Fitting a Minibinder to a DUF86 Domain-Containing Protein

Exposed aromatic rings offer a binder greasy surface to bury, but charged groups beside them need polar partners or access to water. A site on a DUF86 domain-containing protein from Actinomycetes posed this problem, mixing tryptophan and tyrosine with acids and arginines across helices and a loop.

Target sequence: MQRELLLIREMIDAATRIREVVGDLDADSLRADTLRLDSVLWNFTVLGEAASQIPDEVKERHPSVGWAQPTRLRNRIVRGYWSADVDILHAAAARDLPKLIDQLSAVLATYETGCGF

Starting binder, 72 residues: SLEERRLYSRFRNYAIKLLQFAERGSSISDDELISAMTEGFREKAGLSEDEATAIAREIHEEALREVERRRQ

The two are predicted to dock like this:
């Protein structure tokens, strides 16, 4: 499997894990649950690292995908883990990740169907 | 303190994971990781700059040793 496809799959998997861990919790509930919060922080790190490794050529072919935002959030987390703004993380999980998952799934589908016909 | 112990454990676990992940080309430097942990101990556990730096370096060294041990 090509490296970019593995990276895109890793992004989808990390984003999905964040959504599952957050579930129906509001931001205050997430803030109080250190175990879930640490899982969310780690998976945003994984997501952003995978995004940063996506080749520029691939990003240019799929400009509707928000490639840069996960990497920016990862940088904030790694440089300020102790001060991570849980409201921002919660909003990203609730509002941004569903869109990103849909966008990335569509990209994967183009690779998977390219061999059919 | 209790808060200090909790923060130590959380940073140790995160540092180990991040350093293992760095074998795959992570962009964070050792100095950036140490600086982030130092700031966390100062802000959340109320340690002095010297105390926070010493603990952050200890965690970093422990995490490197644990990553090397897991490599086998």
């Amino acid at each position: 499997m090509q490296r970019e496809l593995l990276l895109i799959r890793e992004m989808i998997d990390a984003a999905t894990r964040i959504r599952e861990v957050v579930g129906d919790l509001d931001a205050d509930s997430l803030r109080a649950d250190t175990l879930r919060l640490d899982s969310v922080l780690w998976n945003f790190t994984v997501l952003g690292e995978a995004a940063s490794q996506i080749p520029d050529e691939v990003k240019e072919r799929h400009p509707s995908v928000g490639w840069a935002q996960p990497t920016r959030l990862r940088n904030r987390i790694v440089r300020g883990y102790w001060s991570a703004d849980v409201d921002i993380l919660h909003a990203a999980a609730a509002r941004d990740l569903p869109k990103l998952i849909d966008q990335l799934s569509a990209v994967l589908a183009t690779y998977e169907t390219g061999c059919g016909f | 303190s209790l808060e200090e112990r909790r923060l130590y454990s959380r940073f140790r676990n995160y540092a180990i994971k991040l350093l293992q992940f760095a074998e795959r080309g992570s962009s964070i430097s050792d100095d950036e990781l140490i600086s982030a942990m130092t700031e966390g101990f100062r802000e959340k556990a109320g340690l002095s700059e010297d105390e926070a730096t010493a603990i952050a370096r200890e965690i970093h060294e422990e995490a490197l040793r644990e990553v090397e041990r897991r490599r086998q």

All structures were computed, and each effect on binding was a prediction model's judgment of the interface, never a measurement. Each round made swaps in the binder and compared the result with the baseline, the best design up to that point.

1. Arg24Gly removed a salt bridge to the target's Glu10, while Ala36Glu enlarged a helix 2 residue resting on the target's Arg79. According to the model, the pair likely weakened binding, and it was dropped. No reliable pose emerged, so the lost charge pair and crowding at position 36 both remained possible causes.

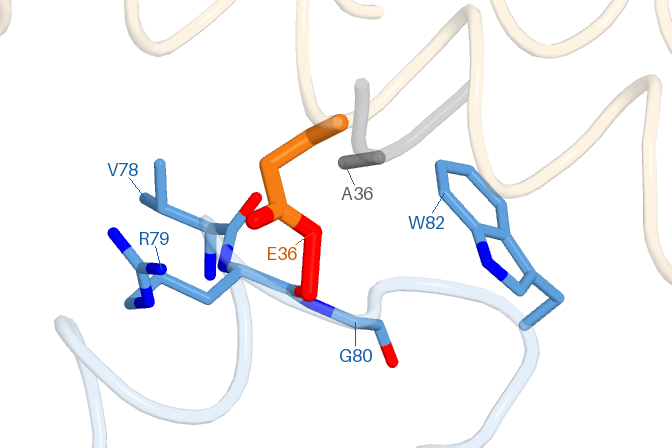
Ala36Glu near the target's Val78, Arg79 and Trp82, with the old side chain gray, the new one orange and target residues blue. Dashes in these pictures mark polar contacts in a single prediction; the text follows the consensus of the predictions, so the two can differ.

2. Lys17Leu replaced a helix 1 residue lying against the target's Trp42, and Ala36Val altered the contact with its Arg79. Predicted affinity decreased, leaving the baseline unchanged. The model could not place this variant with confidence; branched side chains may have fitted poorly at either position.

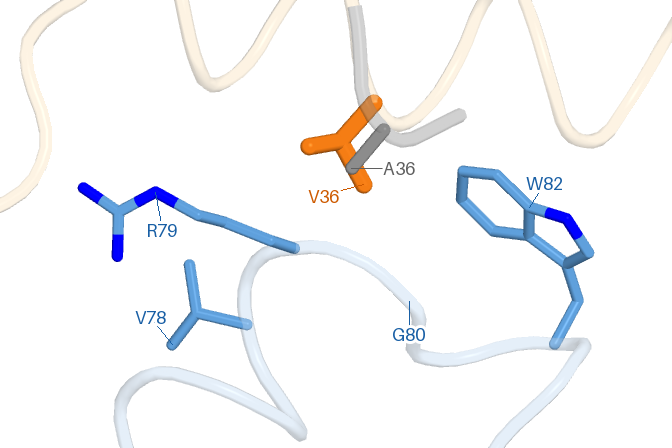
Ala36Val beside the target's Val78, Arg79 and Trp82.

3. Phe11Met exchanged a helix 1 ring that touched the target's Tyr81 and Trp82. Carrying this swap, the binder was expected to gain affinity, and it became the baseline. Met11 kept only the Trp82 contact, while the binder's Leu18 reached the target's Val78. A flexible chain perhaps let the helix settle more comfortably.

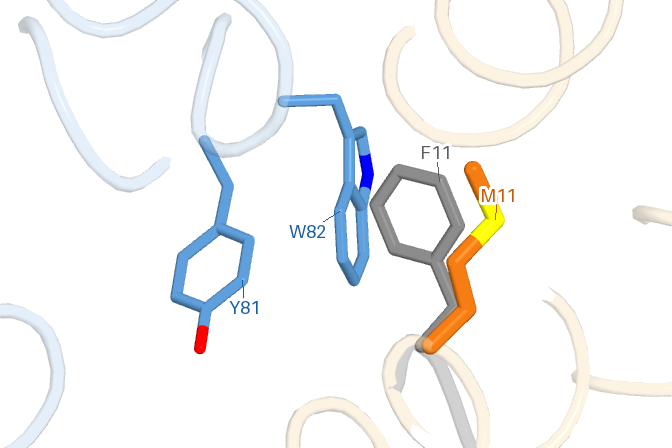
Phe11Met with the target's Tyr81 and Trp82.

4. Tyr14Pro removed a helix 1 ring that packed against the target's Trp42 and Tyr81 and hydrogen-bonded to its Thr45; Lys17Val shortened another partner of Trp42. The variant was predicted to bind far less tightly and was discarded. No dependable pose was found, although both residues favor helices poorly, proline especially, since it lacks a backbone NH.

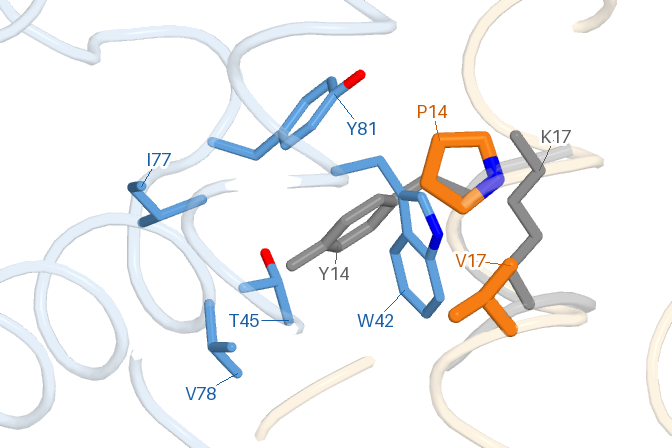
Tyr14Pro and Lys17Val laid onto the earlier design's pose, near the target's Trp42, Thr45 and Tyr81.

5. Tyr14Phe deleted only the hydroxyl from that same ring, the binder's partner for the target's Thr45. By the model's account, binding likely diminished, so tyrosine stayed. Phe14 still met Trp42 and Tyr81 and added the target's Val78, which apparently did not repay the lost hydrogen bond in this setting.

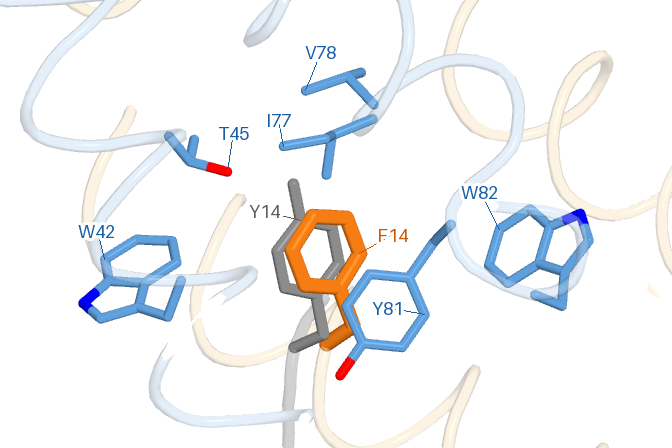
Tyr14Phe among the target's Trp42, Thr45, Val78 and Tyr81.

6. Lys17Tyr changed the residue against the target's Trp42, and Gly40Trp changed a helix 2 position that grazed its Trp82. Computed affinity fell steeply, and neither swap was kept. Two bulky rings may have obstructed the approach, but without a trustworthy pose this was conjecture.

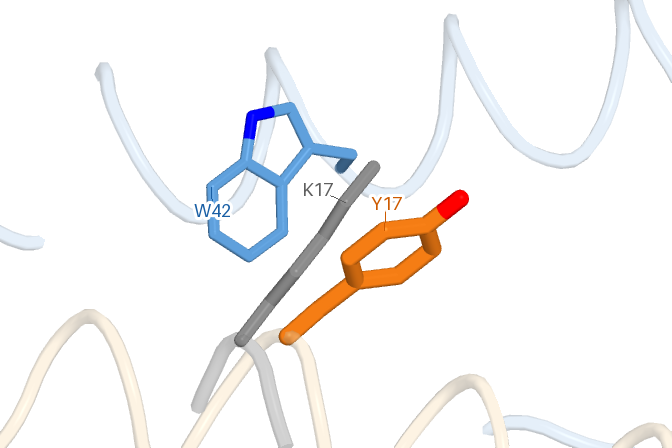
Lys17Tyr next to the target's Trp42.

7. Leu7Ser removed a hydrophobic helix 1 contact with the target's Trp82, while Ala36Ile added bulk against its Arg79. With both present, affinity was expected to fall, and the baseline stood. The binding arrangement was again uncertain; either uncovering the tryptophan or crowding the arginine could have been responsible.

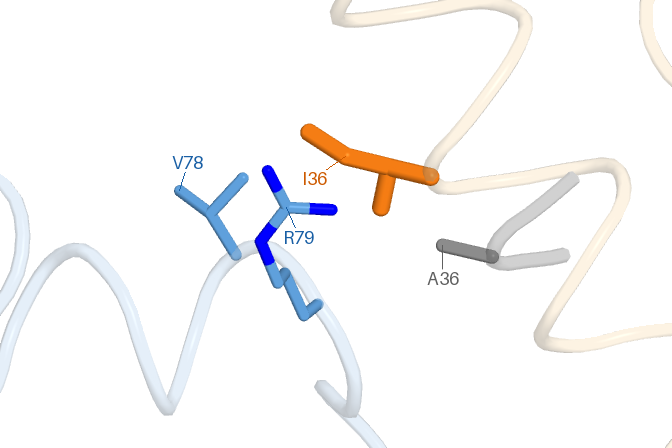
Ala36Ile beside the target's Val78 and Arg79.

8. Tyr14Phe, removing the hydrogen bond to the target's Thr45, returned with Ser27Asp, at a loop position then only brushing the target's Glu49 and Arg74. This variant was predicted to bind more tightly, and both swaps entered the baseline. Phe14 now nestled among the target's Leu41, Trp42, Ile77 and Tyr81, and Asp27 made a backbone hydrogen bond to Arg74. The binder's Phe21 gained Thr45 and its Ala36 gained Tyr81, while its Leu18 left Val78. Since only Asp27 distinguished this design from round 5, the aspartate probably helped the ring seat differently.

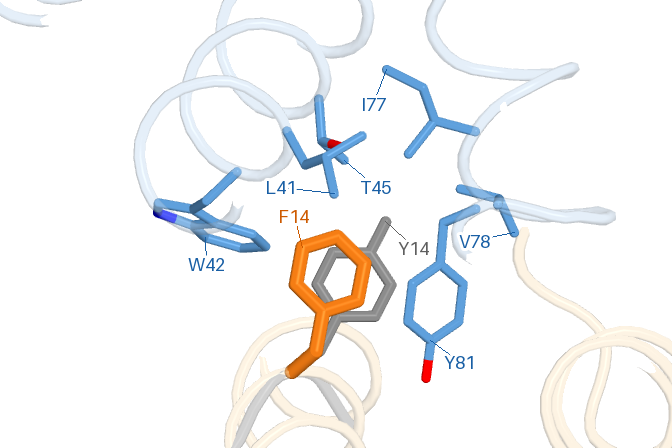
Tyr14Phe among the target's Leu41, Trp42, Ile77 and Tyr81.

9. Ala36Ser added a hydroxyl where alanine lay against the target's Arg79 and Tyr81. The model indicated that this likely reduced binding, so alanine remained. Ser36 hydrogen-bonded to the target backbone at Val78 and Tyr81, but the binder's Phe14 lost Leu41 and Ile77, and its Asp27 lost the Arg74 bond. The new bonds seemed to cost a better overall fit.

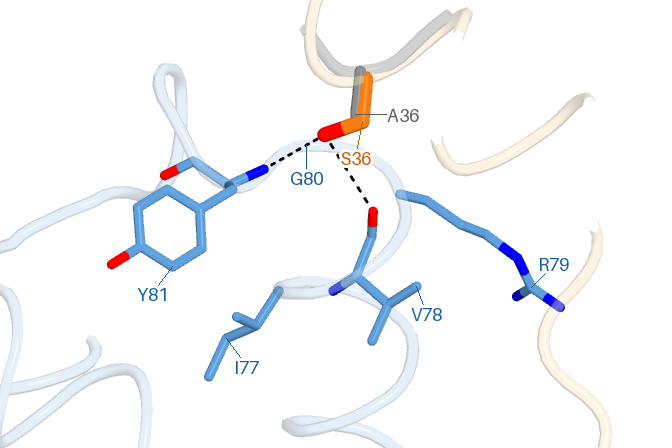
Ala36Ser alongside the target's Val78, Arg79 and Tyr81.

10. Lys17Arg altered a partner of the target's Trp42, and Phe21His replaced a helix 1 ring spanning its Trp42, Thr45, Val46 and Glu49. Modelled affinity decreased, and the pair was set aside. Arg17 retained Trp42, but His21 let go of Thr45 and Val46, and the binder's Phe14 lost Leu41 and Ile77. The smaller, more polar ring may have covered this patch less well.

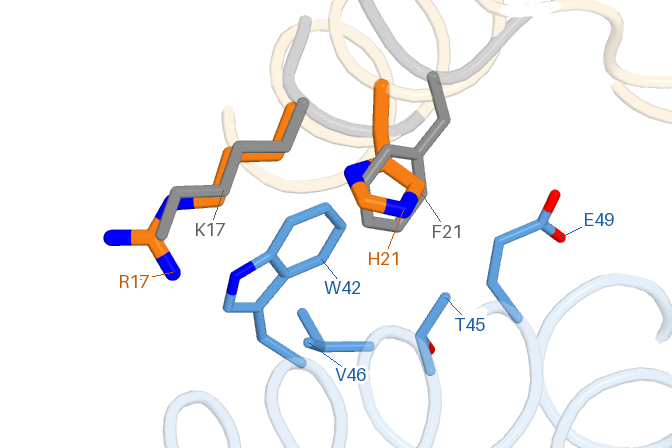
Phe21His and Lys17Arg near the target's Trp42, Thr45, Val46 and Glu49.

11. Arg42Met changed a helix 2 residue with no persistent target contact. A binder bearing it was expected to lose affinity, so arginine stayed. Met42 made no lasting contact either, yet the binder's Phe14, Asp27 and Ala36 lost their links to Leu41, Arg74 and Tyr81, respectively. Local contacts did not explain this apparently indirect effect.

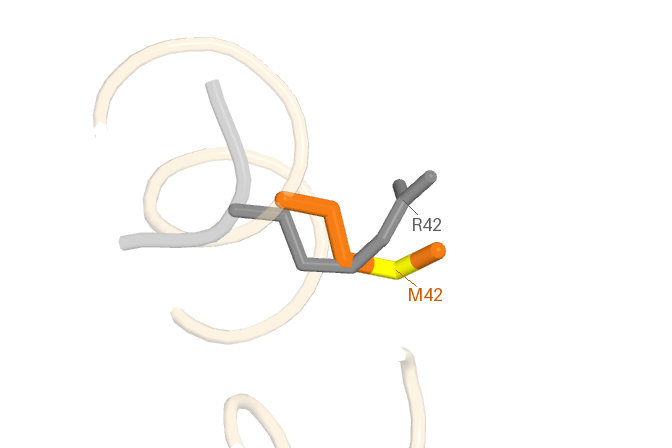
Arg42Met, with no target residue close enough to be drawn.

12. Asp27Gln replaced the loop residue whose backbone bonded to the target's Arg74, and Lys44Glu reversed a helix 2 charge at the fringe of its Trp82. Predicted binding was much weaker, and both were dropped. Glu44 packed against Trp82, but Gln27 merely skimmed the target, and the binder's Arg10 lost Thr34 and Trp82. Disturbing both ends of the interface may have loosened it.

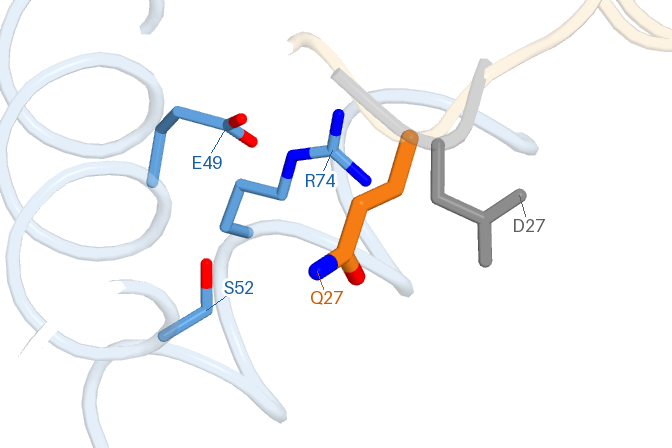
Asp27Gln near the target's Glu49, Ser52 and Arg74.

13. Ile28Tyr enlarged a loop residue touching the target's Val78, while Glu43Gln neutralized a helix 2 residue hydrogen-bonded to its Ser83. In the model's view, binding likely suffered, and the baseline held. Tyr28 kept Val78, but Gln43 hardly reached Ser83. The binder's Asp27 and Glu32 also lost their bonds to Arg74 and Arg79, which a regained salt bridge from its Arg24 to Glu10 apparently could not offset.

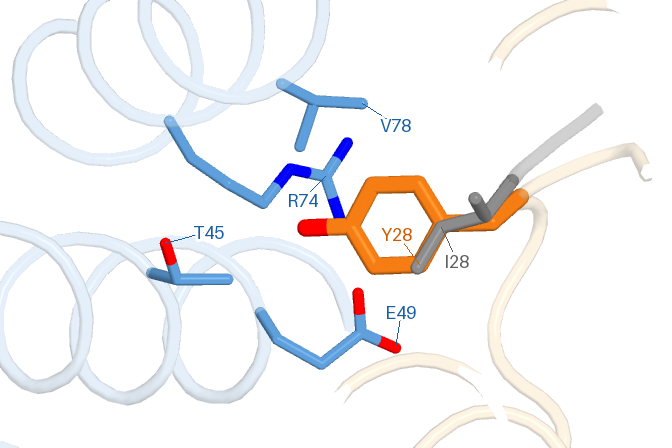
Ile28Tyr near the target's Glu49, Arg74 and Val78.

14. Phe21Met replaced the ring covering the target's Trp42, Thr45, Val46 and Glu49, and Leu64Ala trimmed a helix 3 residue with no sustained target contact. Predicted affinity rose sharply, making this the baseline. Met21 touched the same residues and Ala64 stayed clear, so the contacts alone did not explain the gain. Methionine may have conformed better to the surface, but neither swap was tested separately.

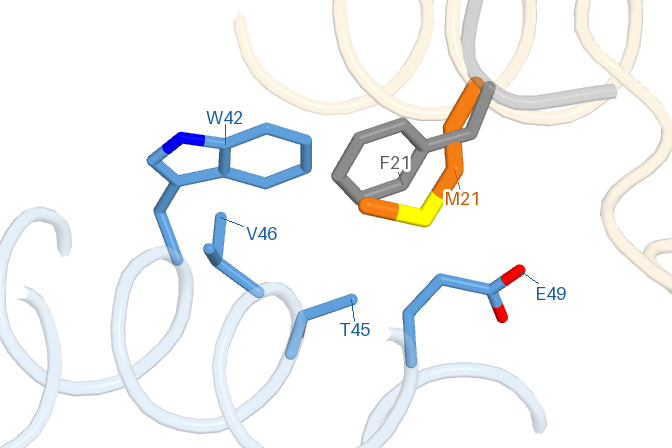
Phe21Met against the target's Trp42, Thr45, Val46 and Glu49.

15. Arg10Lys changed a helix 1 residue that paired with the target's Asp38 and leaned on its Thr34 and Trp82; Glu39Gln changed a helix 2 residue just brushing its Ser83. With these swaps, affinity was expected to drop greatly, and neither was retained. Lys10 preserved the salt bridge but traded its packing partners for Tyr81, Gln39 only grazed Trp82, and the binder's Leu7 lost Trp82. Arginine's broad, flat end may have offered packing that charge alone could not replace.

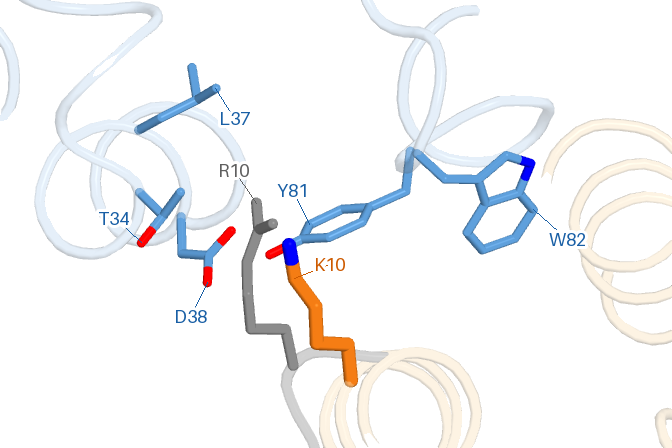
Arg10Lys among the target's Thr34, Asp38, Tyr81 and Trp82.

16. Ile16Val shortened a helix 1 residue without stable target contacts, and Ala36Ser revisited the position against the target's Arg79 and Tyr81. The variant was computed to bind less tightly and was not adopted. Val16 stayed out of contact, while Ser36 bonded to the Val78 backbone and lost Tyr81. As in round 9, the added hydrogen bonding apparently did not pay.

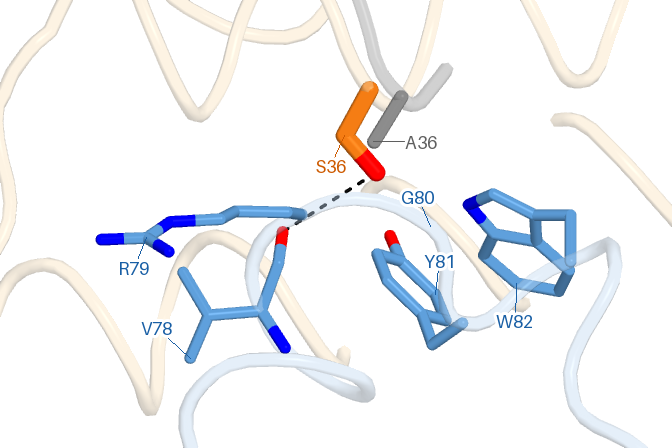
Ala36Ser near the target's Val78, Arg79 and Tyr81.

17. Ser26Arg replaced a loop residue hydrogen-bonded to the target's Glu49 and Arg74, and Asp27Tyr replaced its neighbor, whose backbone also engaged Arg74. The model pointed to much weaker binding, so the baseline remained. Arg26 found no regular partner, and Tyr27 simply lay against Arg74. Larger side chains and a more positive loop probably suited that arginine poorly.

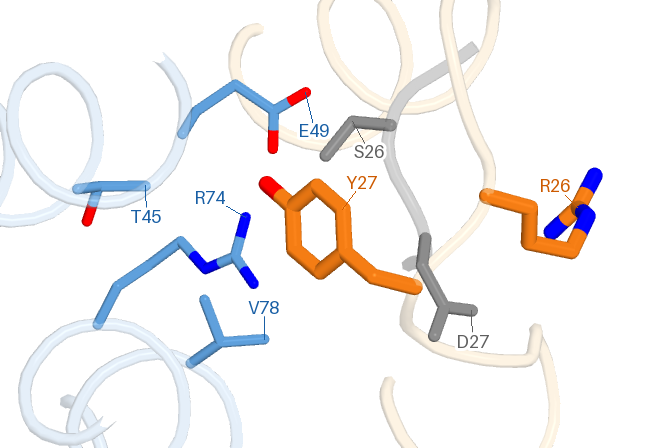
Asp27Tyr and Ser26Arg near the target's Glu49 and Arg74.

The best design came from round 14 and carried Phe11Met, Tyr14Phe, Phe21Met, Ser27Asp and Leu64Ala. Its interface was modelled with confidence, and it was predicted to bind far better than the starting design.

Final sequence: SLEERRLYSRMRNFAIKLLQMAERGSDISDDELISAMTEGFREKAGLSEDEATAIAREIHEEAAREVERRRQ

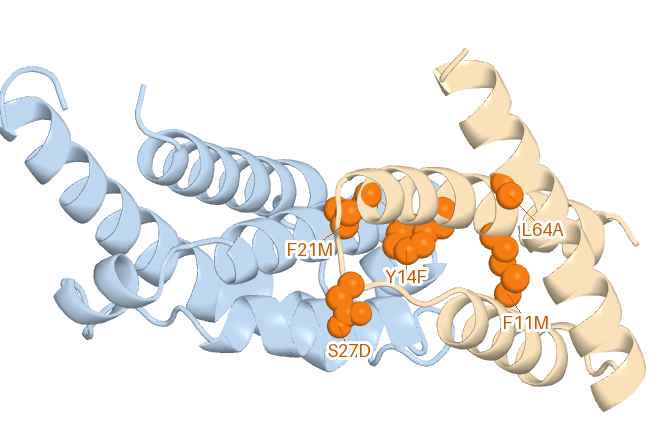
The whole final complex, with the target pale blue, the binder pale orange and side chains differing from the start shown as orange spheres.

The predictions favored a largely hydrophobic face on binder helix 1. Leu7 and a flexible Met11 covered the target's Trp82, Phe14 filled the space among its Leu41, Trp42, Ile77 and Tyr81, and Lys17 and Met21 flanked its Trp42. Phe14 was favored only alongside Asp27, and Met21 was tested only with Ala64.

Around this face, the favored binder offered Arg10 to the target's Asp38, a compact, polar Ser26 and Asp27 to its Arg74, Ile28 to its Val78, and Glu32 and a small Ala36 to its Arg79. The predictions argued against serine at position 36 and methionine at position 42. On the less direct evidence of paired swaps, they also discouraged proline in helix 1, lysine at position 10, replacing Lys17, and bulk at positions 26 to 28, 36 or 40.